# Designing an antibody Fv against a Clupeocephala SET domain-containing protein

Target sequence: MKLRKLHIHLHFGPRLPSEEKVSKWISDQGWRSNIPSAAQFVTEWKPHGSVDTALDAKRIRRLTRTQRWKGLVVTEDRGKGKGVVATRRFLAGEVVCDYHGQVVTASEGHSTRSTVGVEDGVHMFFFENMNGKAMCIDAHSPCCECHPDRQTFGRLINHSRKRCNLRPRAYTLQNGQDIIIFLATKNIKKNFCLITALNEDLL

Starting Fv, with heavy (H:) and light (L:) chains each numbered sequentially and unprefixed residues belonging to the target: VH: QVQLQQPGAELVKPGASVKLSCKASGYTFSYYAIHWVKQRPGHGLEWIGEIKPRNDKINYNEKIQKKATLTADKSSSTAFMQLSSLTSEDSAVYYCARAAGVSILDVWGAGTTVTVSS VL: DILLTQSPAILSVSPGERVSFSCRASQSIEEDLHWYQQRTNGSPRLLIKYTKVLESGIPSRFSGSGSGTDFTLSINSVESEDIANYYCQQVYGRPFTFGSGTKLEIK

Structure prediction before any mutation:
């Protein structure tokens, strides 16, 4: 029961979804026993991802910090440059990786975008945090300072309006830090390209 | 070419309602919020609210709560604002605008002039 | 609500002069301010986003500066096409309020 409630929380992210949306998602999982109540989930929902199972939150925080996301490989995509491919199966609702970079204000992000080249400026993820503040994850540098020999996956995931299997979500870590995670929107087979839906704040 | 099309004028009686349209073209409607802005003669610009068509999330200016109702129809790429219980204070030009990101109003409609007259 | 005070209400300048528009916020809004131009009988037009970032297609004679509570839009050499009303908008917090506007006139 606790793990299933956590999967619901991760699928919808840190923001409270409607009971209707939760009920439909639960139905689509095909569970036959230990089925969470959508009404109870919405009633007991807490903001900022304060879920009773801290294990997944600690794992997400660790992987966000270390960038040791498993089951992914960077590939060259003909005509599109780089992309990311699954090297294992991902289940619907599973956290696949984050959009890693330096978190700045939207003002800072736009200022940086105006000074970098067009190619580097496409690696900025604008989002609205839980408080309604416009923010940006700046990933224009291909590597983070902490991991200079490692490309991060999030910035290399291509997008499509129609052929997506990932959805970005704002997620608040227990320390209050806001991050963007990619959730699988459907089961993803090994060797499939990871394609994100457009972020609704990428406009 | 990105455009927001608004009808030019609406003449309405006090106490009635009017539904203003904002038809988007040249871009993917569901990926951009639509903001609404009121301009009375001599009063500058007043932010009414916004709607995100992808998930129907709405934010209203609380000062005009219950005056305006925002909706969006993804199938027709059209945003709507219904104004209710009209008074002379509602006579204004009403703009719709597309938001890049949260708040950057980069494309504006031509505005609809609403005249409330008996 | 965050109030934006624009001053003066009217600026009259000669062609080719430098002009500055003032916008003052009732509290710190960091750099979360946009500038719009509205010509007579026209719709607002985005000039500058986030205090100083020039929108694509806007002439380089326009610039913006400031932070916190005090913000300035500048035109370094006014042209006749710049006759318009100019509005600031804060986007630090909802509702996203506008300033009262400053009208630019050419003598």
């Amino acid at each position: 029961m606790k793990l299933r409630k956590l999967h619901i929380h991760l699928h919808f992210g840190p923001r409270l979804p409607s009971e209707e949306k939760v009920s439909k998602w639960i139905s689509d999982q095909g569970w036959r026993s230990n089925i969470p109540s959508a009404a109870q989930f919405v009633t007991e929902w807490k903001p900022h991802g304060s879920v009773d199972t801290a294990l997944d939150a600690k794992r997400i925080r660790r992987l966000t910090r270390t960038q040791r996301w498993k089951g992914l490989v960077v590939t060259e995509d003909r005509g599109k440059g780089k992309g990311v491919v699954a090297t294992r199966r991902f289940l619907a609702g599973e956290v696949v990786c984050d959009y890693h970079g330096q978190v700045v204000t939207a003002s800072e992000g736009h200022s940086t975008r105006s000074t970098v080249g067009v190619e580097d400026g496409v690696h900025m993820f604008f989002f609205e945090n839980m408080n309604g503040k416009a923010m940006c994850i700046d990933a224009h540098s291909p590597c983070c300072e902490c991991h200079p020999d490692r490309q991060t996956f999030g910035r290399l995931i291509n997008h499509s309006r129609k052929r997506c299997n990932l959805r970005p979500r704002a997620y608040t870590l227990q320390n209050g830090q806001d991050i963007i995670i990619f959730l699988a929107t459907k089961n993803i087979k090994k060797n499939f390209c990871l394609i994100t839906a457009l972020n609704e704040d990428l406009l | 070419q990105v455009q927001l099309q608004q009808p030019g004028a609406e003449l309405v009686k006090p106490g009635a309602s009017v539904k203003l349209s904002c038809k988007a073209s040249g871009y993917t409607f569901s990926y951009y919020a639509i903001h609404w802005v009121k301009q009375r003669p001599g009063h500058g610009l007043e932010w009414i609210g916004e709607i995100k068509p992808r998930n129907d999330k709405i934010n209203y200016n609380e000062k005009i709560q219950k005056k305006a109702t925002l909706t969006a129809d993804k199938s027709s790429s059209t945003a709507f604002m219904q104004l209710s219980s009209l008074t002379s204070e509602d006579s204004a030009v009403y703009y719709c605008a597309r938001a890049a990101g949260v708040s950057i109003l980069d494309v504006w409609g031509a505005g609809t002039t609403v005249t409330v007259s008996s | 609500d965050i109030l934006l005070t624009q001053s003066p209400a009217i600026l009259s300048v000669s062609p080719g002069e430098r002009v500055s528009f003032s916008c003052r916020a009732s509290q710190s809004i960091e750099e979360d301010l946009h500038w719009y131009q509205q010509r007579t009988n026209g719709s607002p037009r985005l000039l500058i986003k986030y205090t100083k970032v020039l929108e694509s297609g806007i002439p380089s004679r326009f610039s913006g500066s400031g932070s916190g509570t005090d913000f300035t839009l500048s035109i370094n050499s006014v042209e006749s096409e710049d006759i318009a009303n100019y509005y600031c908008q804060q986007v630090y917090g909802r509702p996203f309020t506008f300033g009262s506007g400053t009208k630019l006139e050419i003598k």

All structures and binding outcomes here are computational predictions, and none comes from an assay.

## Round 1: H:Y31N

The H:Y31N variant, modelled in complex with the target, seemed no different as a binder, and the starting design remained the incumbent. H:Tyr31, in CDR-H1, had rested against the target loop residues Arg161 and Leu198, whereas the shorter asparagine only grazed Leu198 and Glu200. The ring's packing apparently contributed little.

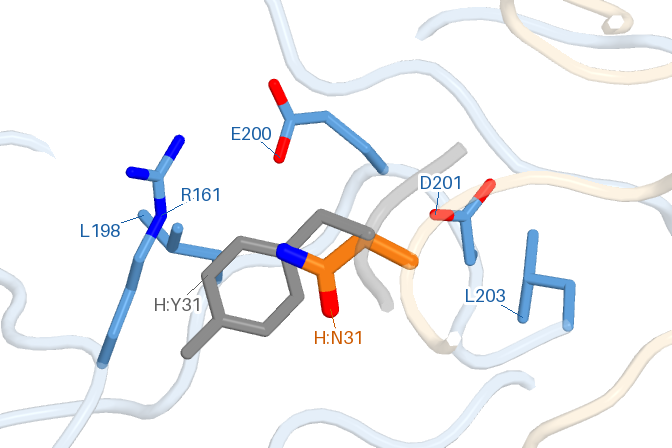
H:Y31N near Arg161, Leu198 and Glu200, with the old side chain in gray, the new one in orange and target residues in blue. Only one of the repeated predictions is pictured each time, with dashes for its possible hydrogen bonds; the text counts only contacts that most of the models share.

## Round 2: H:K57D

H:K57D increased the predicted affinity for the target, and the variant became the incumbent. In CDR-H2, H:Lys57 had made only glancing contact with Arg15 and Glu128. Aspartate packed against Arg15 and formed a salt bridge with it, so an unfavorable meeting of positive charges was probably turned into an attraction.

Its neighbors gained contacts too. H:Arg54 hydrogen-bonded to the backbone of His11, H:Asn55 packed against that histidine, and the backbone of H:Asp56 hydrogen-bonded to Lys21.

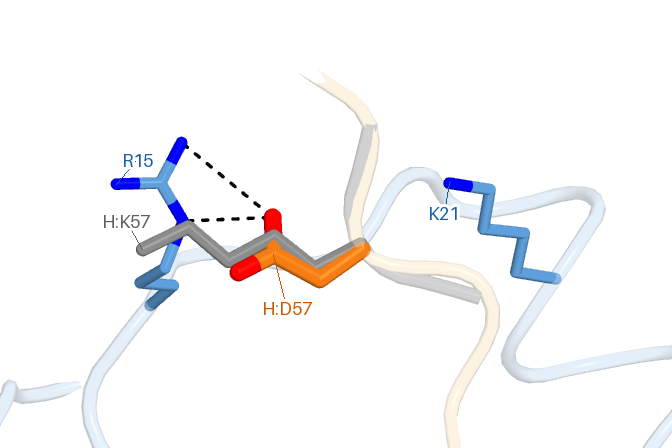
H:K57D beside Arg15 and Lys21, with the old binder laid onto the new pose.

## Round 3: H:T28M/L:Y50H

H:T28M/L:Y50H was predicted to be a far worse binder, and the incumbent stayed. H:Thr28 in CDR-H1 had hydrogen-bonded to Arg161, while L:Tyr50 in CDR-L2 had lain against Ala106, Ser107 and His110 on a target helix. The variant could not be placed reliably on the target. Methionine lacks threonine's hydroxyl and histidine offers a smaller, more polar ring than tyrosine, so either replacement could have been responsible.

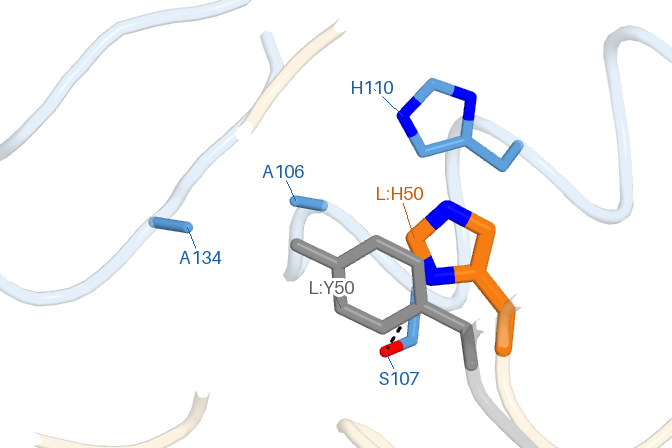
L:Y50H with Ala106, Ser107 and His110.

## Round 4: L:K49Y/L:Y50I

Applied to the incumbent, L:K49Y/L:Y50I strongly disfavored binding in the prediction and was dropped. The framework residue L:Lys49 had only brushed His110, next to where L:Tyr50 covered the helix. Again no trustworthy pose emerged. An aromatic ring one position earlier did not appear to make up for a branched aliphatic side chain at L:50, though the two effects could not be separated.

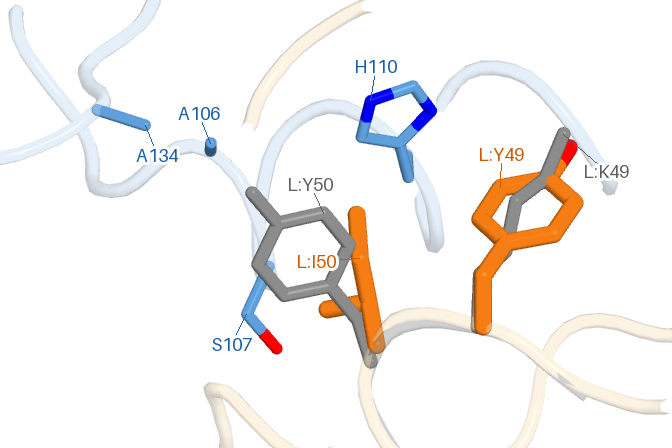
L:K49Y/L:Y50I near Ala106, Ser107 and His110, with the variant laid onto the earlier design's pose.

## Round 5: H:N55T/H:G101S

Grafting H:N55T/H:G101S onto the incumbent loosened its modelled grip on the target, so neither replacement was kept. H:Asn55 had packed against His11 and hydrogen-bonded to the backbone of Phe12. Threonine hardly reached either, and H:Arg54 also lost its bond to the His11 backbone.

In CDR-H3, H:Gly101 had only skimmed Leu203, while serine hydrogen-bonded to His110 and packed against Phe126. The losses in CDR-H2 plausibly outweighed these gains, although neither replacement was tested alone.

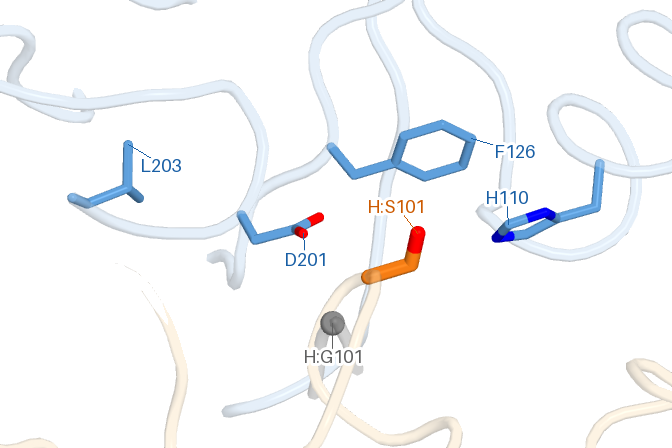
H:G101S among His110, Phe126 and Leu203.

## Round 6: H:T28L/L:Y50L

Under H:T28L/L:Y50L, the computed affinity moved sharply downward, and the incumbent was retained. Leucine could supply neither the hydrogen bond from H:Thr28 to Arg161 nor the flat face that L:Tyr50 presented to the helix. With no dependable pose, the new contacts could not be read. Replacement of L:Tyr50 was the common feature of rounds 3, 4 and 6, but it had always come with a second change.

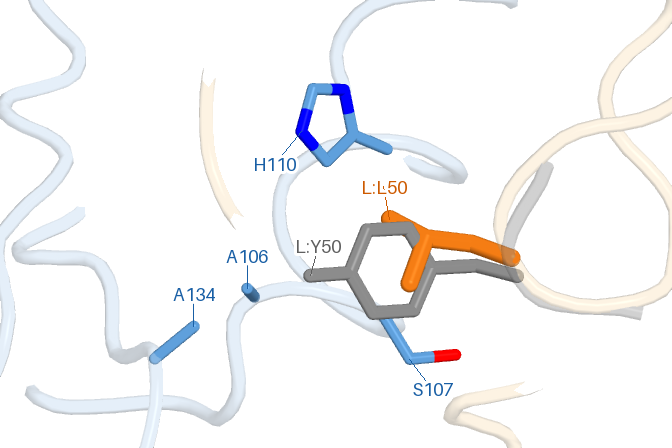
L:Y50L near Ala106, Ser107 and His110, with the variant laid onto the earlier design's pose.

## Round 7: H:G101Q

In the modelled complex, H:G101Q seemed neither stronger nor weaker as a binder, and it was not adopted. Where glycine had offered almost nothing, glutamine packed against His110 and Phe126, and the adjacent H:Val102 gained contact with Phe127. There was evidently room for a long side chain, but filling it brought no clear benefit, perhaps because ordering a flexible polar residue has its own cost.

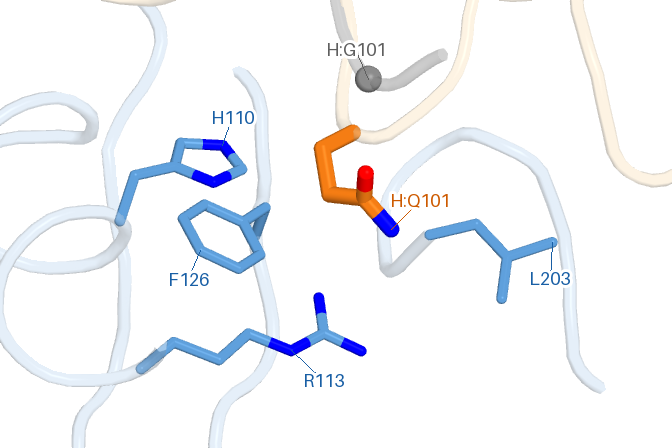
H:G101Q with His110, Arg113 and Phe126.

## Round 8: H:D57Y

The H:D57Y change decreased the expected affinity, and the aspartate was kept. Tyrosine gave up the packing and salt bridge with Arg15 and found no lasting contact in their place. Aromatic rings can stack on arginine, but this one did not. Together with round 2, this suggested that the position benefited from a negative charge and not merely from the removal of lysine.

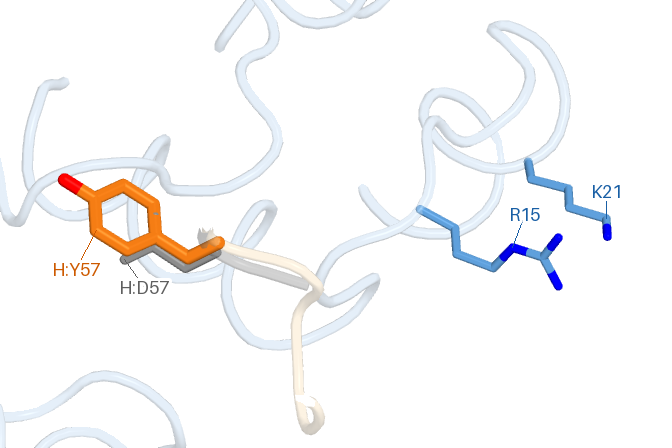
H:D57Y near Arg15 and Lys21.

## Round 9: L:Y50N

L:Y50N was likely a much poorer binder according to the prediction, and it was discarded. Swapping the ring that covered Ala106, Ser107 and His110 for a small amide left the Fv without a credible pose. This time the position was changed alone, so losing L:Tyr50 was sufficient for that result. The same loss could account for rounds 3, 4 and 6, which left the importance of H:Thr28 unresolved.

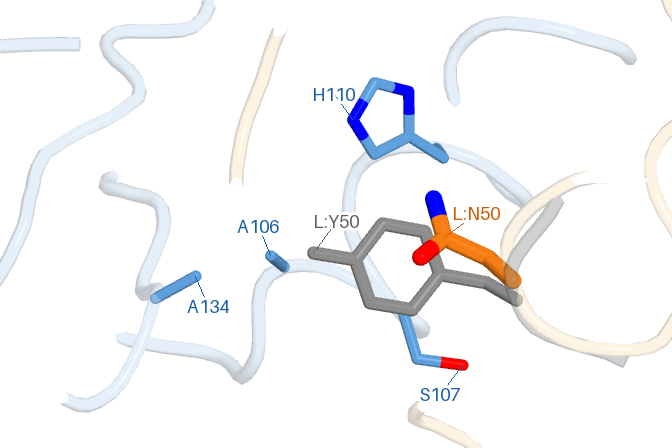
L:Y50N near Ala106, Ser107 and His110, with the variant laid onto the earlier design's pose.

## Round 10: H:R54W/H:D57K

Introduced into the incumbent, H:R54W/H:D57K was predicted to disfavor binding and was not carried forward. H:Arg54 had hydrogen-bonded to the His11 backbone while sitting close to the like-charged Arg167. Tryptophan removed that charge but made no stable contact, and the restored H:Lys57 failed to engage Arg15.

The pose shifted, and contacts from H:Tyr31 to Leu198, H:Asn55 to His11 and H:Asp56 to Lys21 were lost. Undoing round 2 might alone have explained the decline, so the tryptophan's share was uncertain.

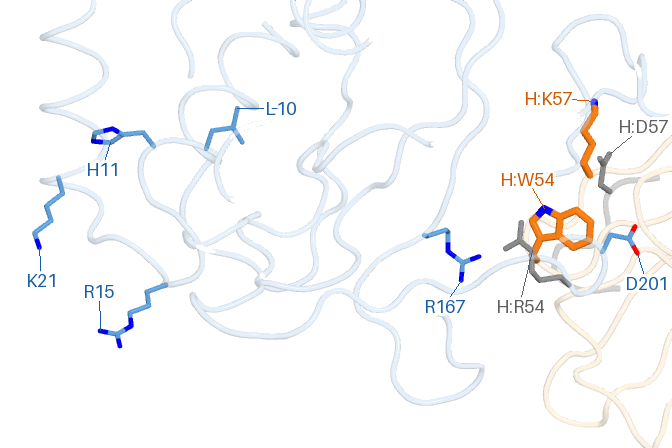
H:R54W/H:D57K with His11, Arg15, Lys21 and Arg167.

## Round 11: L:K49N

Placing L:K49N in the incumbent greatly loosened its predicted hold on the target, and the lysine stayed. Both the old and new side chains made only marginal contact with His110, so the contacts did not explain the drop. One possibility was that this framework residue supported the neighboring L:Tyr50.

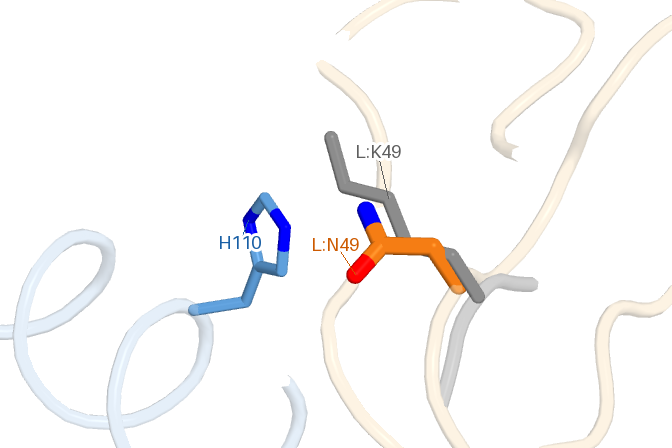
L:K49N beside His110.

## Round 12: H:I104V/L:Y92V

With H:I104V/L:Y92V, the modelled affinity fell steeply, and the pair was rejected. H:Ile104 in CDR-H3 had packed against His110, which valine, one carbon shorter, scarcely reached. L:Lys49 now packed against that histidine. In CDR-L3, tyrosine and valine at L:92 both merely skirted Lys133.

Thinner packing on His110 may have mattered, as may the removal of a large ring from CDR-L3. The small contact changes did not fully explain so large a drop, and neither replacement was isolated.

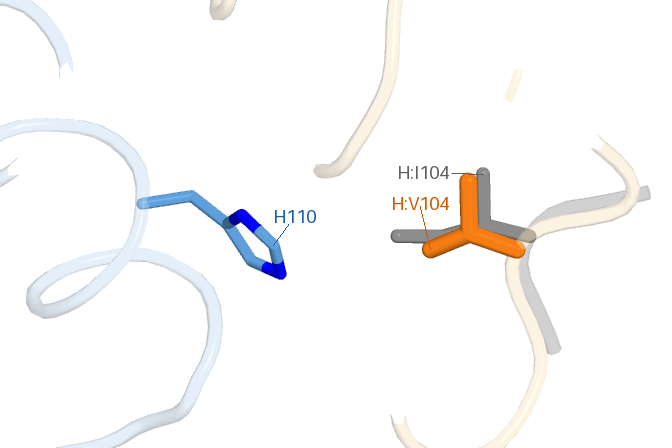
H:I104V beside His110.

## Round 13: H:G101E

The H:G101E variant, modelled with the target, appeared to bind about as well as the incumbent, which stayed in place. Unlike glycine, glutamate packed against His110 and Phe126, hydrogen-bonded to His110 and formed a salt bridge with Arg113. H:Val102 also picked up Phe127, and L:Lys49 packed against His110. As in round 7, a richer interface gave no predicted advantage, possibly because the cost of stripping water from the side chain offset its new interactions.

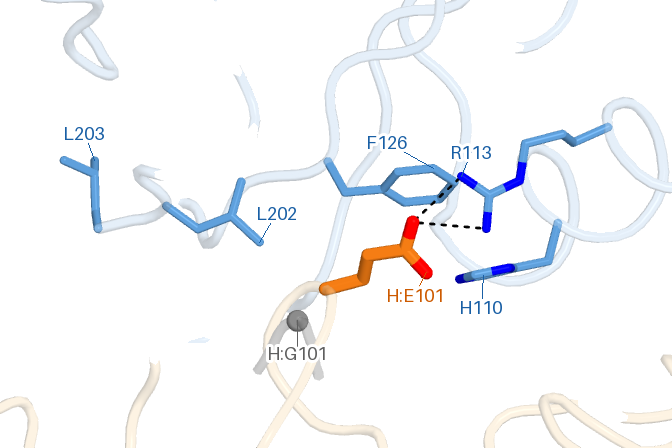
H:G101E with His110, Arg113 and Phe126.

## Round 14: H:G101Q/H:S103H

H:G101Q/H:S103H raised the computed affinity, and this variant became the incumbent. In place of glycine's faint contact with Leu203, H:Gln101 hydrogen-bonded to Arg113, made a backbone hydrogen bond with His110 and packed against Phe126. H:Ser103 had lacked a consistent partner, but the longer histidine hydrogen-bonded to Glu128 on a target strand. Between them, H:Val102 traded Glu128 for Phe126 and Phe127, while H:Lys52 gained a bond to the Leu203 backbone.

Since H:G101Q alone had been neutral, adding the histidine made the difference. It may have given Glu128 a more suitable polar partner and settled valine against the aromatic rings. Whether it needed the glutamine was not tested.

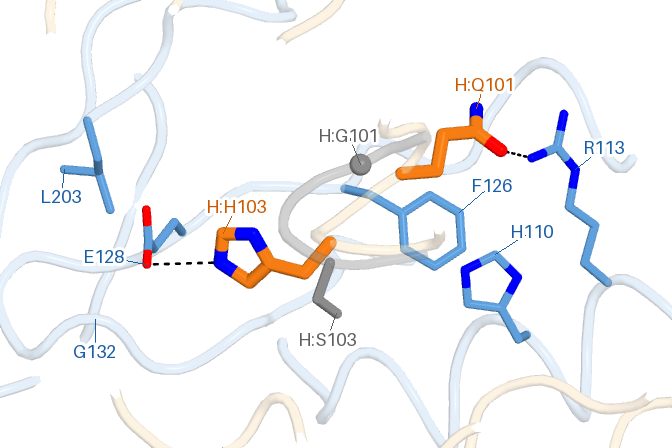
H:G101Q/H:S103H with His110, Arg113, Phe126 and Glu128.

## Round 15: H:Y31D

H:Y31D was probably a neutral change for predicted binding, and the incumbent stood. H:Tyr31 had been packing against Arg161, Leu198 and Glu200. Aspartate kept only Leu198 and brought its negative charge near Glu200. H:Lys52 lost its bond to Leu203, and H:Arg54 its packing on Asp201. That these losses cost so little agreed with round 1 in suggesting a tolerant position.

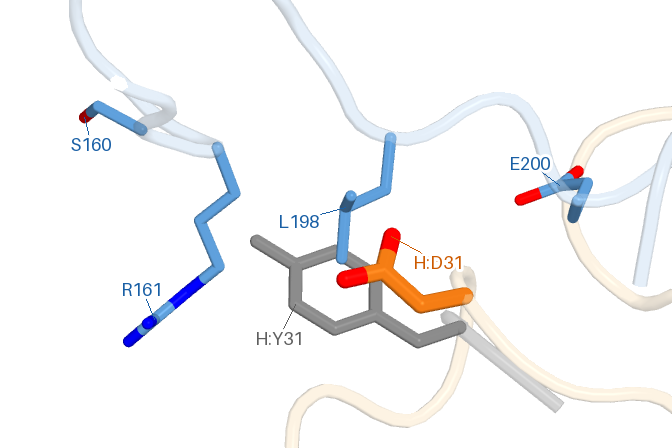
H:Y31D near Arg161, Leu198 and Glu200.

## Round 16: L:E31K

Applied to the incumbent, L:E31K was computed to be binding-neutral and was not retained. L:Glu31 in CDR-L1 had hydrogen-bonded to Ser107, which lysine only brushed, and H:Arg54 again lost its packing on Asp201. Tolerance of a full charge reversal implied that the bond was dispensable, perhaps because water could replace it.

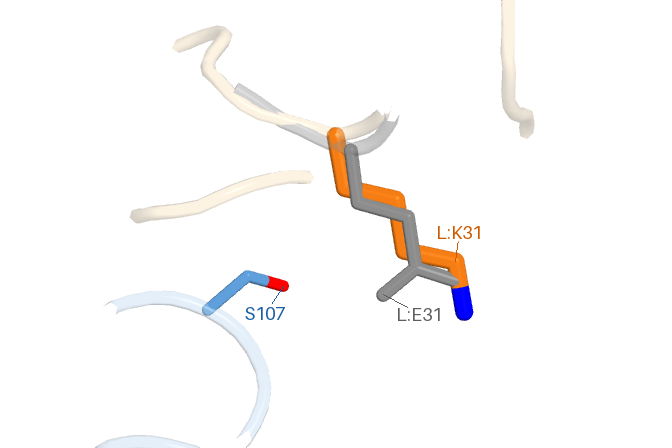
L:E31K beside Ser107.

## Round 17: H:Y31D/L:E31K

Grafting H:Y31D/L:E31K onto the incumbent left its predicted grip essentially unchanged, so it was not displaced. This time H:Asp31 exchanged tyrosine's packing for a salt bridge with Arg161, though it remained near Glu200. L:Lys31 again gave up the bond to Ser107. H:Arg54 lost its packing on Asp201, and H:Asn55 its bond to the His11 backbone. The replacements were neutral together as they had been apart, with attraction and repulsion at H:31 possibly cancelling.

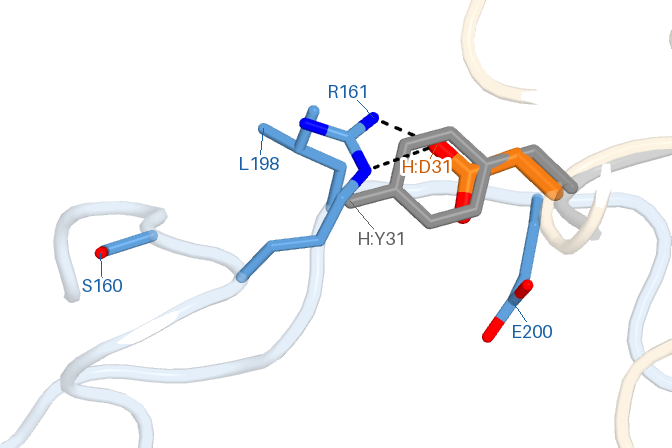
H:Y31D with Arg161, Leu198 and Glu200.

## Final design

The best design was the round 14 variant, carrying H:K57D/H:G101Q/H:S103H. It was predicted to bind better than the starting Fv, and its interface was modelled with moderate confidence.

Final sequence: VH: QVQLQQPGAELVKPGASVKLSCKASGYTFSYYAIHWVKQRPGHGLEWIGEIKPRNDDINYNEKIQKKATLTADKSSSTAFMQLSSLTSEDSAVYYCARAAQVHILDVWGAGTTVTVSS VL: DILLTQSPAILSVSPGERVSFSCRASQSIEEDLHWYQQRTNGSPRLLIKYTKVLESGIPSRFSGSGSGTDFTLSINSVESEDIANYYCQQVYGRPFTFGSGTKLEIK

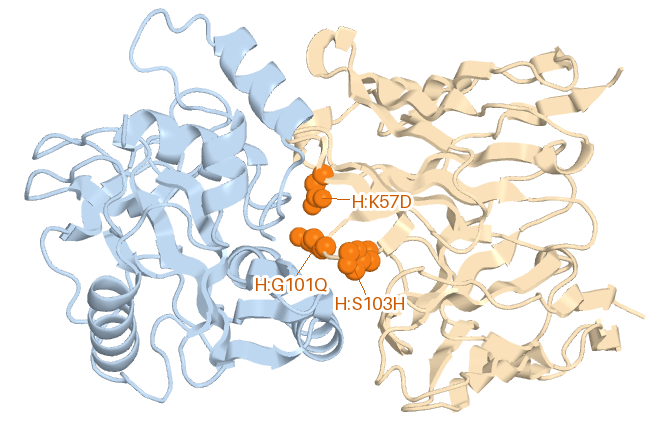
The final complex, with the target in pale blue, the binder in pale orange and side chains that differ from the start as orange spheres.

## What the target wants from a binder

The predictions favored a tyrosine at L:50 against the helix bearing Ala106, Ser107 and His110, with lysine beside it at L:49. Opposite Arg15 they favored aspartate at H:57 over lysine or tyrosine. In CDR-H3 they favored histidine at H:103 as a partner for Glu128, together with glutamine at H:101, which left H:Val102 against Phe126 and Phe127.

Evidence from paired replacements gave weaker support for keeping H:Arg54 and H:Asn55 as hydrogen-bond donors to the backbone around His11, and for keeping H:Ile104 and L:Tyr92. Salt bridges from L:Glu30 and L:Asp32 to Lys133, and from L:Arg94 to Glu128, were present in the starting and final models but were never probed.

The changes to avoid, on these predictions, were replacing L:Tyr50 or L:Lys49, removing the acid at H:57, and shortening H:Ile104 and L:Tyr92 together. H:31 and L:31 tolerated the replacements tried without gain, and extra contacts from H:101 alone did not raise predicted affinity.